The target was a bacterial type II toxin-antitoxin system VapC family toxin.

Target sequence: MIGLDTNVLVRYLVQDDPKQSQLASQLMSGFTSADPGYLSLIVLVETIWVLRRSYKLDPRDISRAILKLSSAEEILVESPEMVRRAARESAGGADFADALIVLSGRDSGCEYTATFDQRAAELDGMELLR

Starting nanobody, numbered sequentially along the chain: QVQLVESGGALVQPGGSLRLSCAASGFILYYFYVRWYRQAPGKEREWVAGMNNRFDLTSYEDSVKGRFTISRDDARNTVYLQMNSLKPEDTAVYYCNVFTPRDYWGQGTQVTVSS

Predicted structure:
Amino acid sequence: MIGLDTNVLVRYLVQDDPKQSQLASQLMSGFTSADPGYLSLIVLVETIWVLRRSYKLDPRDISRAILKLSSAEEILVESPEMVRRAARESAGGADFADALIVLSGRDSGCEYTATFDQRAAELDGMELLR
Amino acid sequence: QVQLVESGGALVQPGGSLRLSCAASGFILYYFYVRWYRQAPGKEREWVAGMNNRFDLTSYEDSVKGRFTISRDDARNTVYLQMNSLKPEDTAVYYCNVFTPRDYWGQGTQVTVSS
């Protein structure tokens, strides 16, 4: 089982580098359900940030791509149900990393997650610290 | 036989628009990654836009963002590059590239932006 770093996943998804995107696509084509590629939560968070900030992609398109990644038989994501839920929240306007933070905190028994970010505090389960 | 044919290149004035087509035969274009490249005289071929159909993602080189749009027509097995607000710097031969286990290239279509 081979893990994917952020830059490999970005090259695969975006197809913007003649050589690296081809290499990334060749690697991805070799994965199977018996021997999948692995995506950690850290790689997913960083990938989404890169796609939003560097490539200016629409959050709804990014969310759809993450849902398809998490459902692909040849790809194993860390905490796949948490990832899918965070992606749906992000399609609704929430920040993906914030959604994961809340969901991870709830899974560990947190009553809420404290934040200084007013936009993040709009997410159910985050509370603005005053 | 796998074949890619670009069309739609023309001479246009600055600020004008063109739509390039890349028609595929010998395979179903939907299943593969499609890229547009361009090559100006005396320069290396450079990436312009890419489409990842599996994840419904499109991406663009910085100088064409907001002006160029890649799209597809699955019924016609064709990918398009809509080019708006064209500039003299966009003058080049435009190539369609499809990656399968092998690279396939079209023969190119000439775009000239000149007053």

All structures and changes in binding described here were predicted by a computational model, and none was measured.

The first candidate, N53E in CDR2, was predicted to boost binding over the starting nanobody. The starting design could not be placed reliably on the toxin, so N53 had no known partners. E53 added a negative charge but made no persistent contact with the target, leaving the gain unexplained. This candidate became the reference.

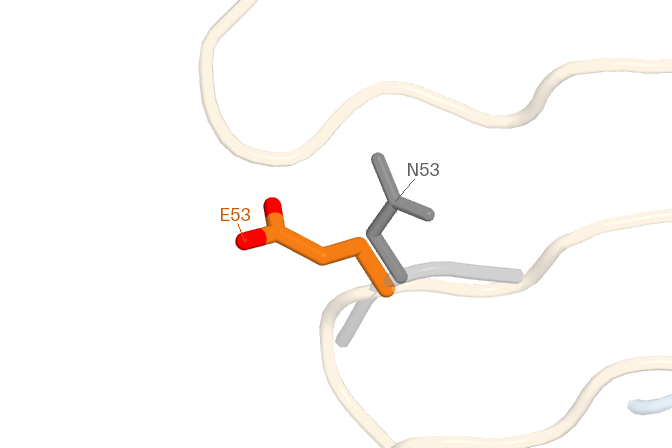
N53E, with no target residue near enough to draw; close-ups show the old side chain in gray, the new one in orange and target residues in blue. These views use one predicted model apiece and draw its polar contacts as dashes; only those that persist from model to model count as bonds in the text.

Y33W, in CDR1, scored below the reference. Y33 had hydrogen-bonded to target Y12 and packed against target Y12, Q15 and S25, whereas the tryptophan candidate had no dependable binding mode. The larger ring, which lacks the tyrosine hydroxyl, may have been unable to combine packing and hydrogen bonding in the same way.

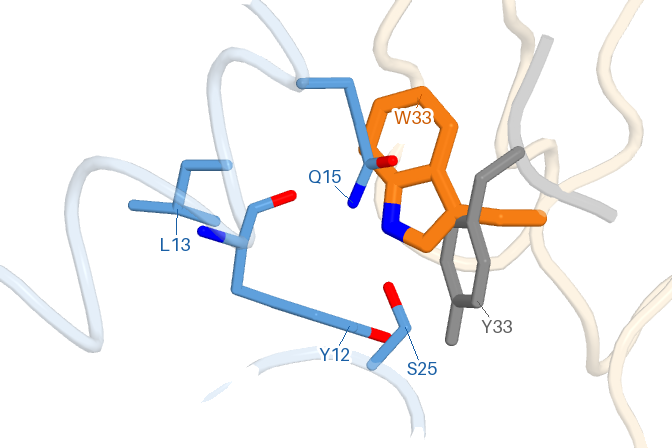
Y33W beside target Y12, L13, Q15 and S25.

The CDR2 substitution L57Y was predicted to diminish binding sharply. The binder's leucine had rested against target L13, D61 and A65, a partly nonpolar patch on the helices. With tyrosine, the model found no convincing placement, suggesting that a broad, rigid ring fitted this patch poorly.

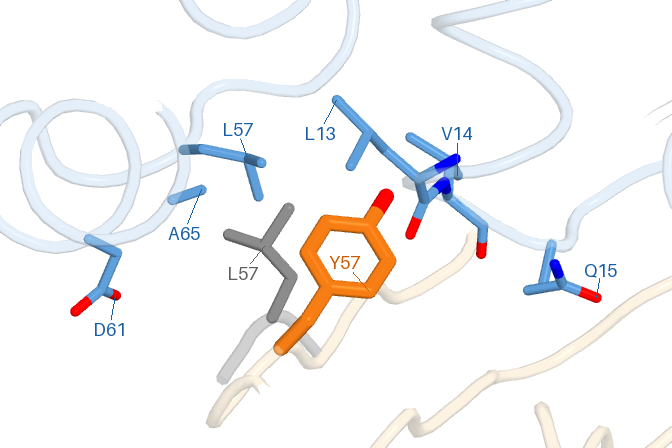
L57Y laid onto the earlier design's pose, with target L13, V14, Q15, L57, D61 and A65.

With L57V, the candidate scored below the reference, and its position on the target was uncertain. Valine kept the hydrophobic character but is shorter and branches closer to the backbone. It may therefore have fallen short of target L13 and A65, which leucine had reached.

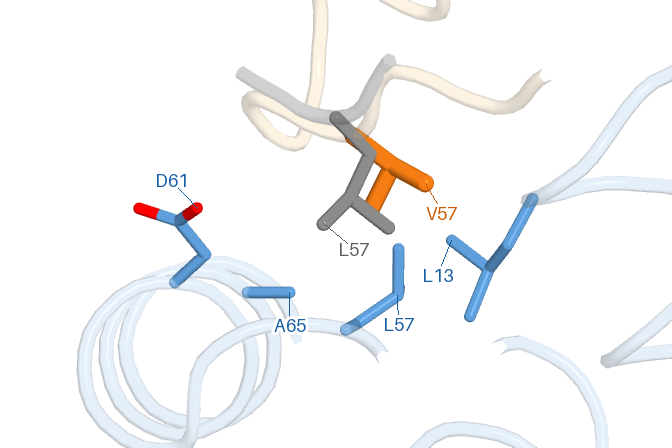
L57V next to target L13, L57, D61 and A65.

L57T scored far below the reference and gave no reliable complex. Threonine resembles valine in shape, with a hydroxyl replacing a methyl group. Its poorer result suggested that polarity beside target L13 and A65 added to the cost of a shortened side chain.

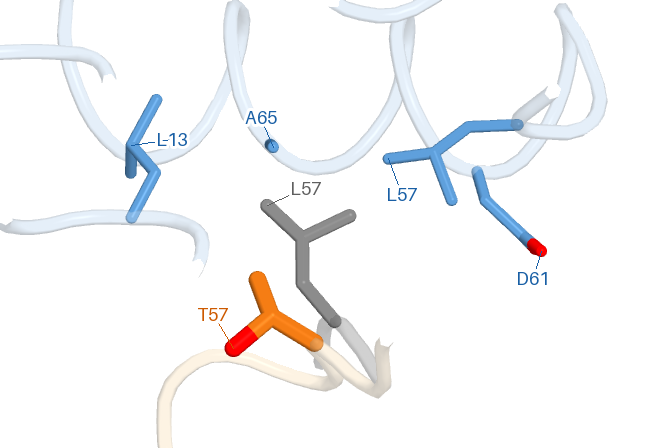
L57T laid onto the earlier design's pose, with target L13, L57, D61 and A65.

A large drop in predicted binding followed F55E, also in CDR2. The phenylalanine had lain against target Y12, L13, A65, K68 and L69, a largely hydrophobic surface, and the glutamate candidate could not be positioned with confidence. Burying a carboxylate there would probably be costly, even with the positive charge of target K68 nearby.

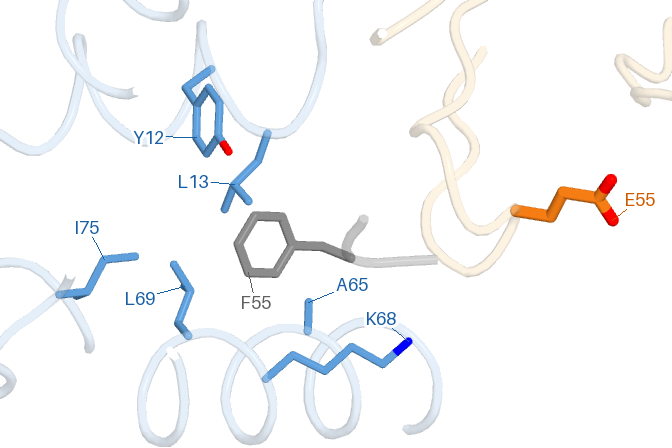
F55E laid onto the earlier design's pose, with target Y12, L13, A65, K68, L69 and I75.

R35F, in CDR1, was predicted to diminish binding greatly. The arginine had both packed against and hydrogen-bonded to Q15 in a target loop. Phenylalanine offers packing surface but no side-chain hydrogen-bond donor, which may explain why no well-defined complex emerged.

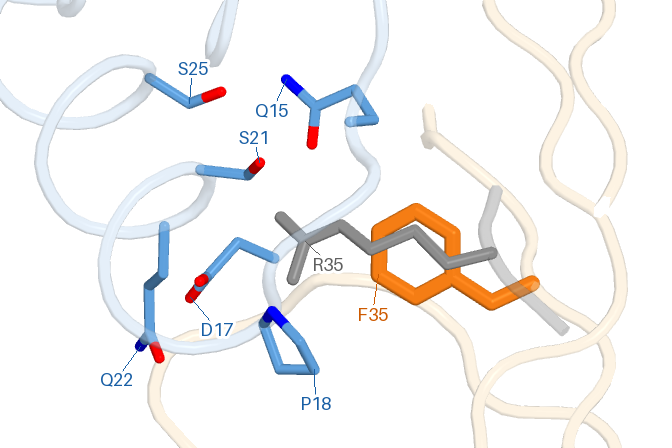
R35F near target Q15, D17, P18, S21, Q22 and S25.

The F55Q candidate scored well below the reference, with no trustworthy placement. Glutamine is uncharged, so charge alone was unlikely to account for the glutamate result. More plausibly, both side chains were too polar to replace phenylalanine against target Y12, L13 and L69.

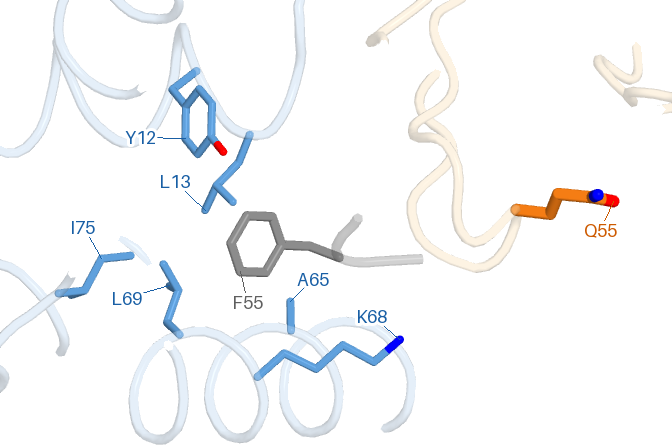
F55Q laid onto the earlier design's pose, with target Y12, L13, A65, K68, L69 and I75.

Predicted binding fell steeply with L57R. Arginine could in principle pair with target D61, which the leucine had touched, but the model produced no credible arrangement to support this. A long, charged side chain was apparently a poor replacement for compact packing on target L13 and A65.

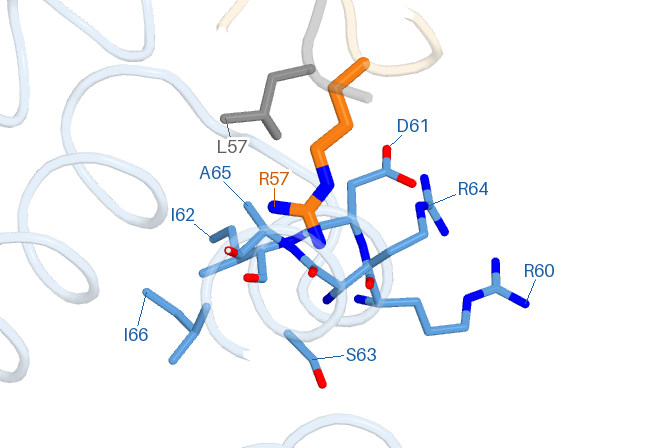
L57R laid onto the earlier design's pose, with target R60, D61, I62, S63, R64, A65 and I66.

L57H likewise scored far below the reference and left the binding mode unresolved. Histidine placed a flat, polar ring where leucine had met target L13, D61 and A65. Together with the earlier substitutions here, this pointed to a need for both the shape and the hydrophobicity of leucine.

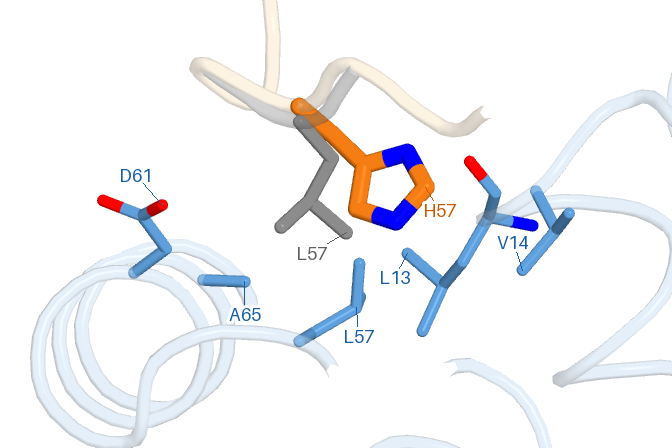
L57H laid onto the earlier design's pose, with target L13, V14, L57, D61 and A65.

N52G, in CDR2, was predicted to diminish binding severely. The asparagine had hydrogen-bonded to the backbone of target Y12, and the glycine candidate lacked a reliable fit. Removing the side chain took away the amide and may also have loosened the loop carrying binder F55 and L57.

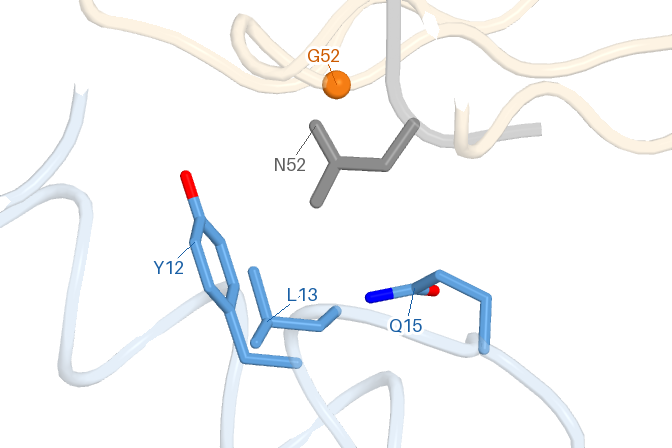
N52G beside target Y12, L13 and Q15.

For S59E, in CDR2, the score was far below that of the reference. The serine had only grazed target V14 and L57, yet with glutamate the complex could no longer be modelled convincingly. So light a contact was unlikely to be worth much in itself, and the cost more probably came from forcing a larger, charged group against nonpolar residues.

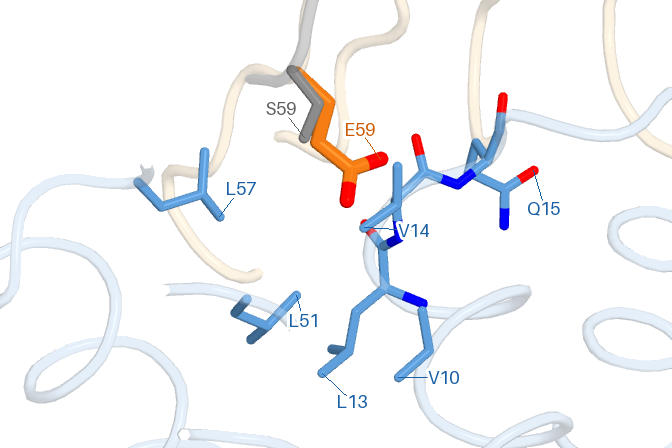
S59E laid onto the earlier design's pose, with target V10, L13, V14, Q15, L51 and L57.

The R54I substitution in CDR2 was predicted to diminish binding substantially. R54 had formed a salt bridge with E74 in a target loop, which an uncharged isoleucine cannot reproduce. The candidate had no secure placement, consistent with this charge pair helping to anchor CDR2.

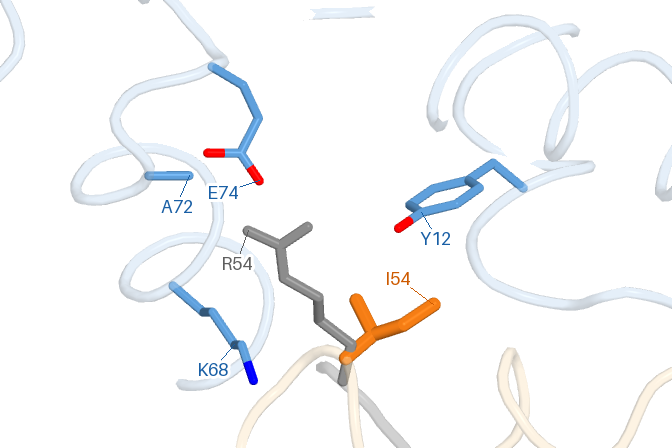
R54I near target Y12, K68, A72 and E74.

R102G, in CDR3, was predicted to boost binding greatly. The arginine had made no lasting contact with the target, and the glycine only brushed target Q22. Elsewhere, framework Y37 gained a hydrogen bond to the backbone of target D16, framework W47 packed against target Y55, and binder N52 against target L13, while binder F55 lost contact with target A65. The benefit thus appeared indirect: a smaller, more flexible residue may have let the framework settle more closely on the toxin. This candidate, carrying N53E and R102G, became the reference.

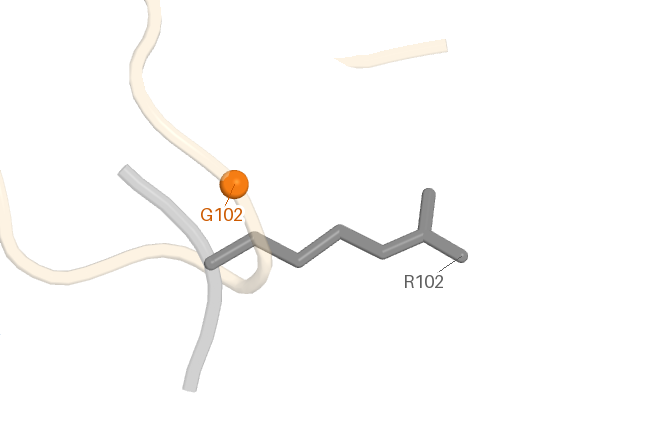
R102G, with the old binder laid onto the new pose and no target residue near enough to draw.

At the neighbouring CDR3 position, P101T scored far below the new reference. Neither proline nor threonine engaged the target consistently, but the hydrogen bond from binder Y37 to the backbone of target D16 disappeared. Proline restricts the backbone and may have held CDR3 in a shape that allowed this framework contact.

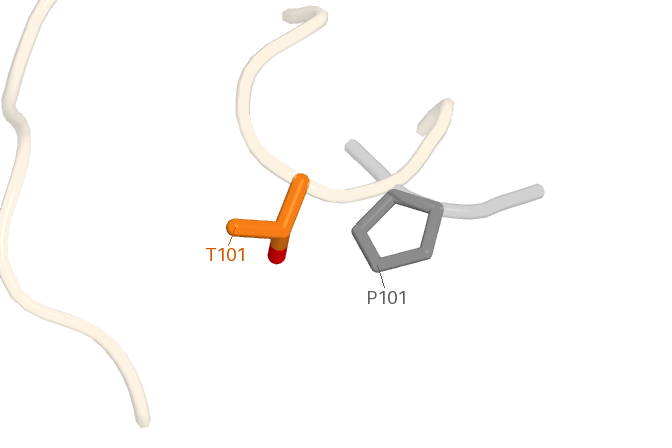
P101T, with the old binder laid onto the new pose and no target residue near enough to draw.

The candidate bearing F55M scored above the reference. Methionine packed against target Y12, L13, K68 and L69, just as phenylalanine had. Binder N52 lost its packing on target L13 and binder D56 its salt bridge to target K68, so the contacts alone did not explain the gain. Unlike glutamate and glutamine, methionine kept the position nonpolar, and its flexibility may have improved the fit. F55M was carried forward in the reference alongside N53E and R102G.

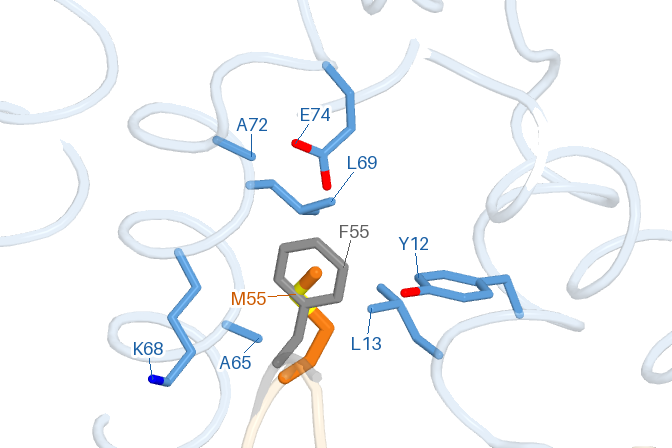
F55M among target Y12, L13, A65, K68, L69, A72 and E74.

Tested again in this background, R54I was predicted to diminish binding sharply. The reference still paired R54 with target E74, and the isoleucine candidate again could not be placed reliably. The intervening substitutions had apparently not made the salt bridge dispensable.

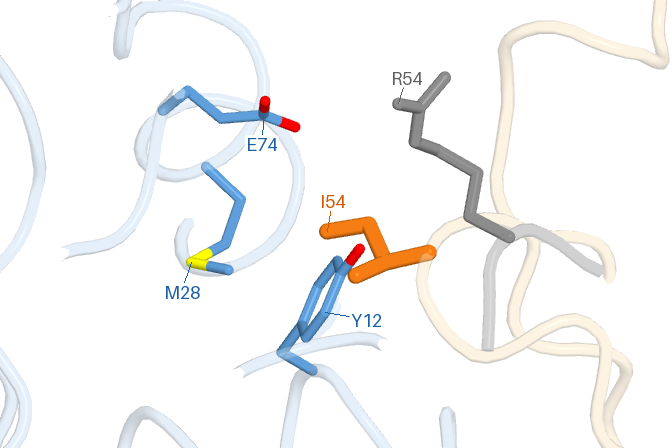
R54I laid onto the earlier design's pose, with target Y12, M28 and E74.

R35P scored far below the reference. By this stage, R35 hydrogen-bonded to target Q15 and Q22 and packed against target Q15 and S21, whereas proline made only a glancing contact with Q15. Binder D62 gained packing on target K56 and binder F99 on target S21, but the hydrogen bonds from binder Y37 to the target D16 backbone and from the binder T100 backbone to target Q22 were lost. As with phenylalanine, the absence of a long hydrogen-bond donor was a likely cause, and proline may also have distorted the local backbone.

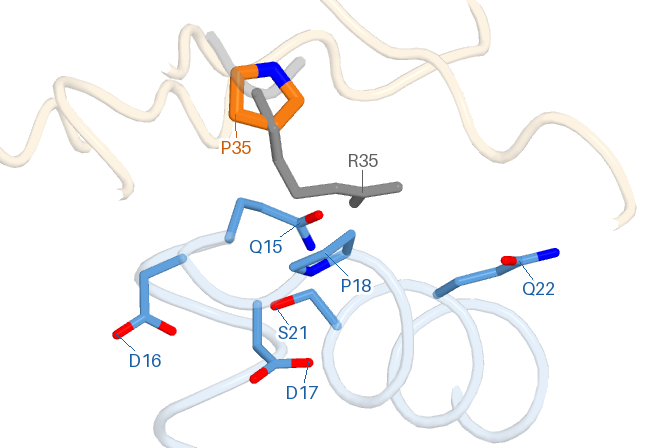
R35P near target Q15, D16, D17, P18, S21 and Q22.

The best design combined N53E, F55M and R102G. It scored far above the starting nanobody and had a confidently predicted interface.

Final sequence: QVQLVESGGALVQPGGSLRLSCAASGFILYYFYVRWYRQAPGKEREWVAGMNERMDLTSYEDSVKGRFTISRDDARNTVYLQMNSLKPEDTAVYYCNVFTPGDYWGQGTQVTVSS

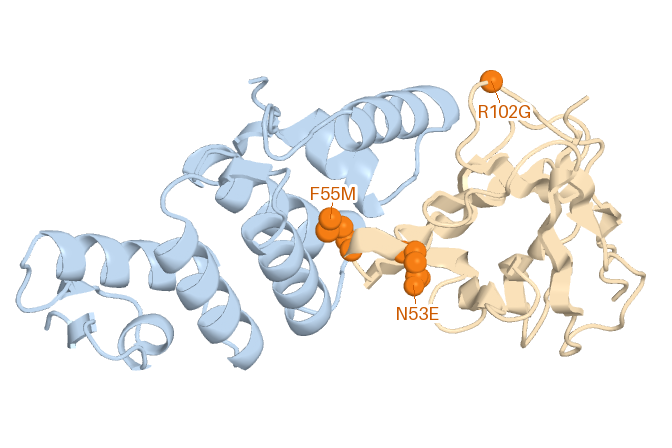
The final complex, with the target in pale blue, the binder in pale orange and the side chains that differ from the start as orange spheres.

Overall, the predictions favored nonpolar CDR2 side chains against the target's helices. At binder position 55, facing target Y12, L13, K68 and L69, methionine was preferred to phenylalanine, and polar residues fared badly. At position 57, beside target L13 and D61, leucine outperformed every shorter, aromatic or charged alternative tried. Around this core, the model favored specific polar partners: binder R54 for target E74, N52 for the target Y12 backbone, Y33 for target Y12, and R35 for target Q15 and Q22.

The modelled interface also drew on positions that were never varied, so their preferences remained untested. Binder Y37, W47 and W105 covered the target's V14 to P18 stretch, and binder F99 and T100 met the helix bearing target Q22. Binder D56 and D62 formed salt bridges with target R64 and K56, respectively, while binder K65 hydrogen-bonded to the backbone of target Y55 and K56.

At positions with little or no direct contact, the predictions favored glutamate at 53, proline at 101 and glycine at 102, the CDR3 pair probably for reasons of loop shape. They argued against introducing polarity at 55 or 57, placing a larger, charged residue at 59, enlarging the ring at 33, or giving up the hydrogen-bonding and charged groups at 35, 52 and 54.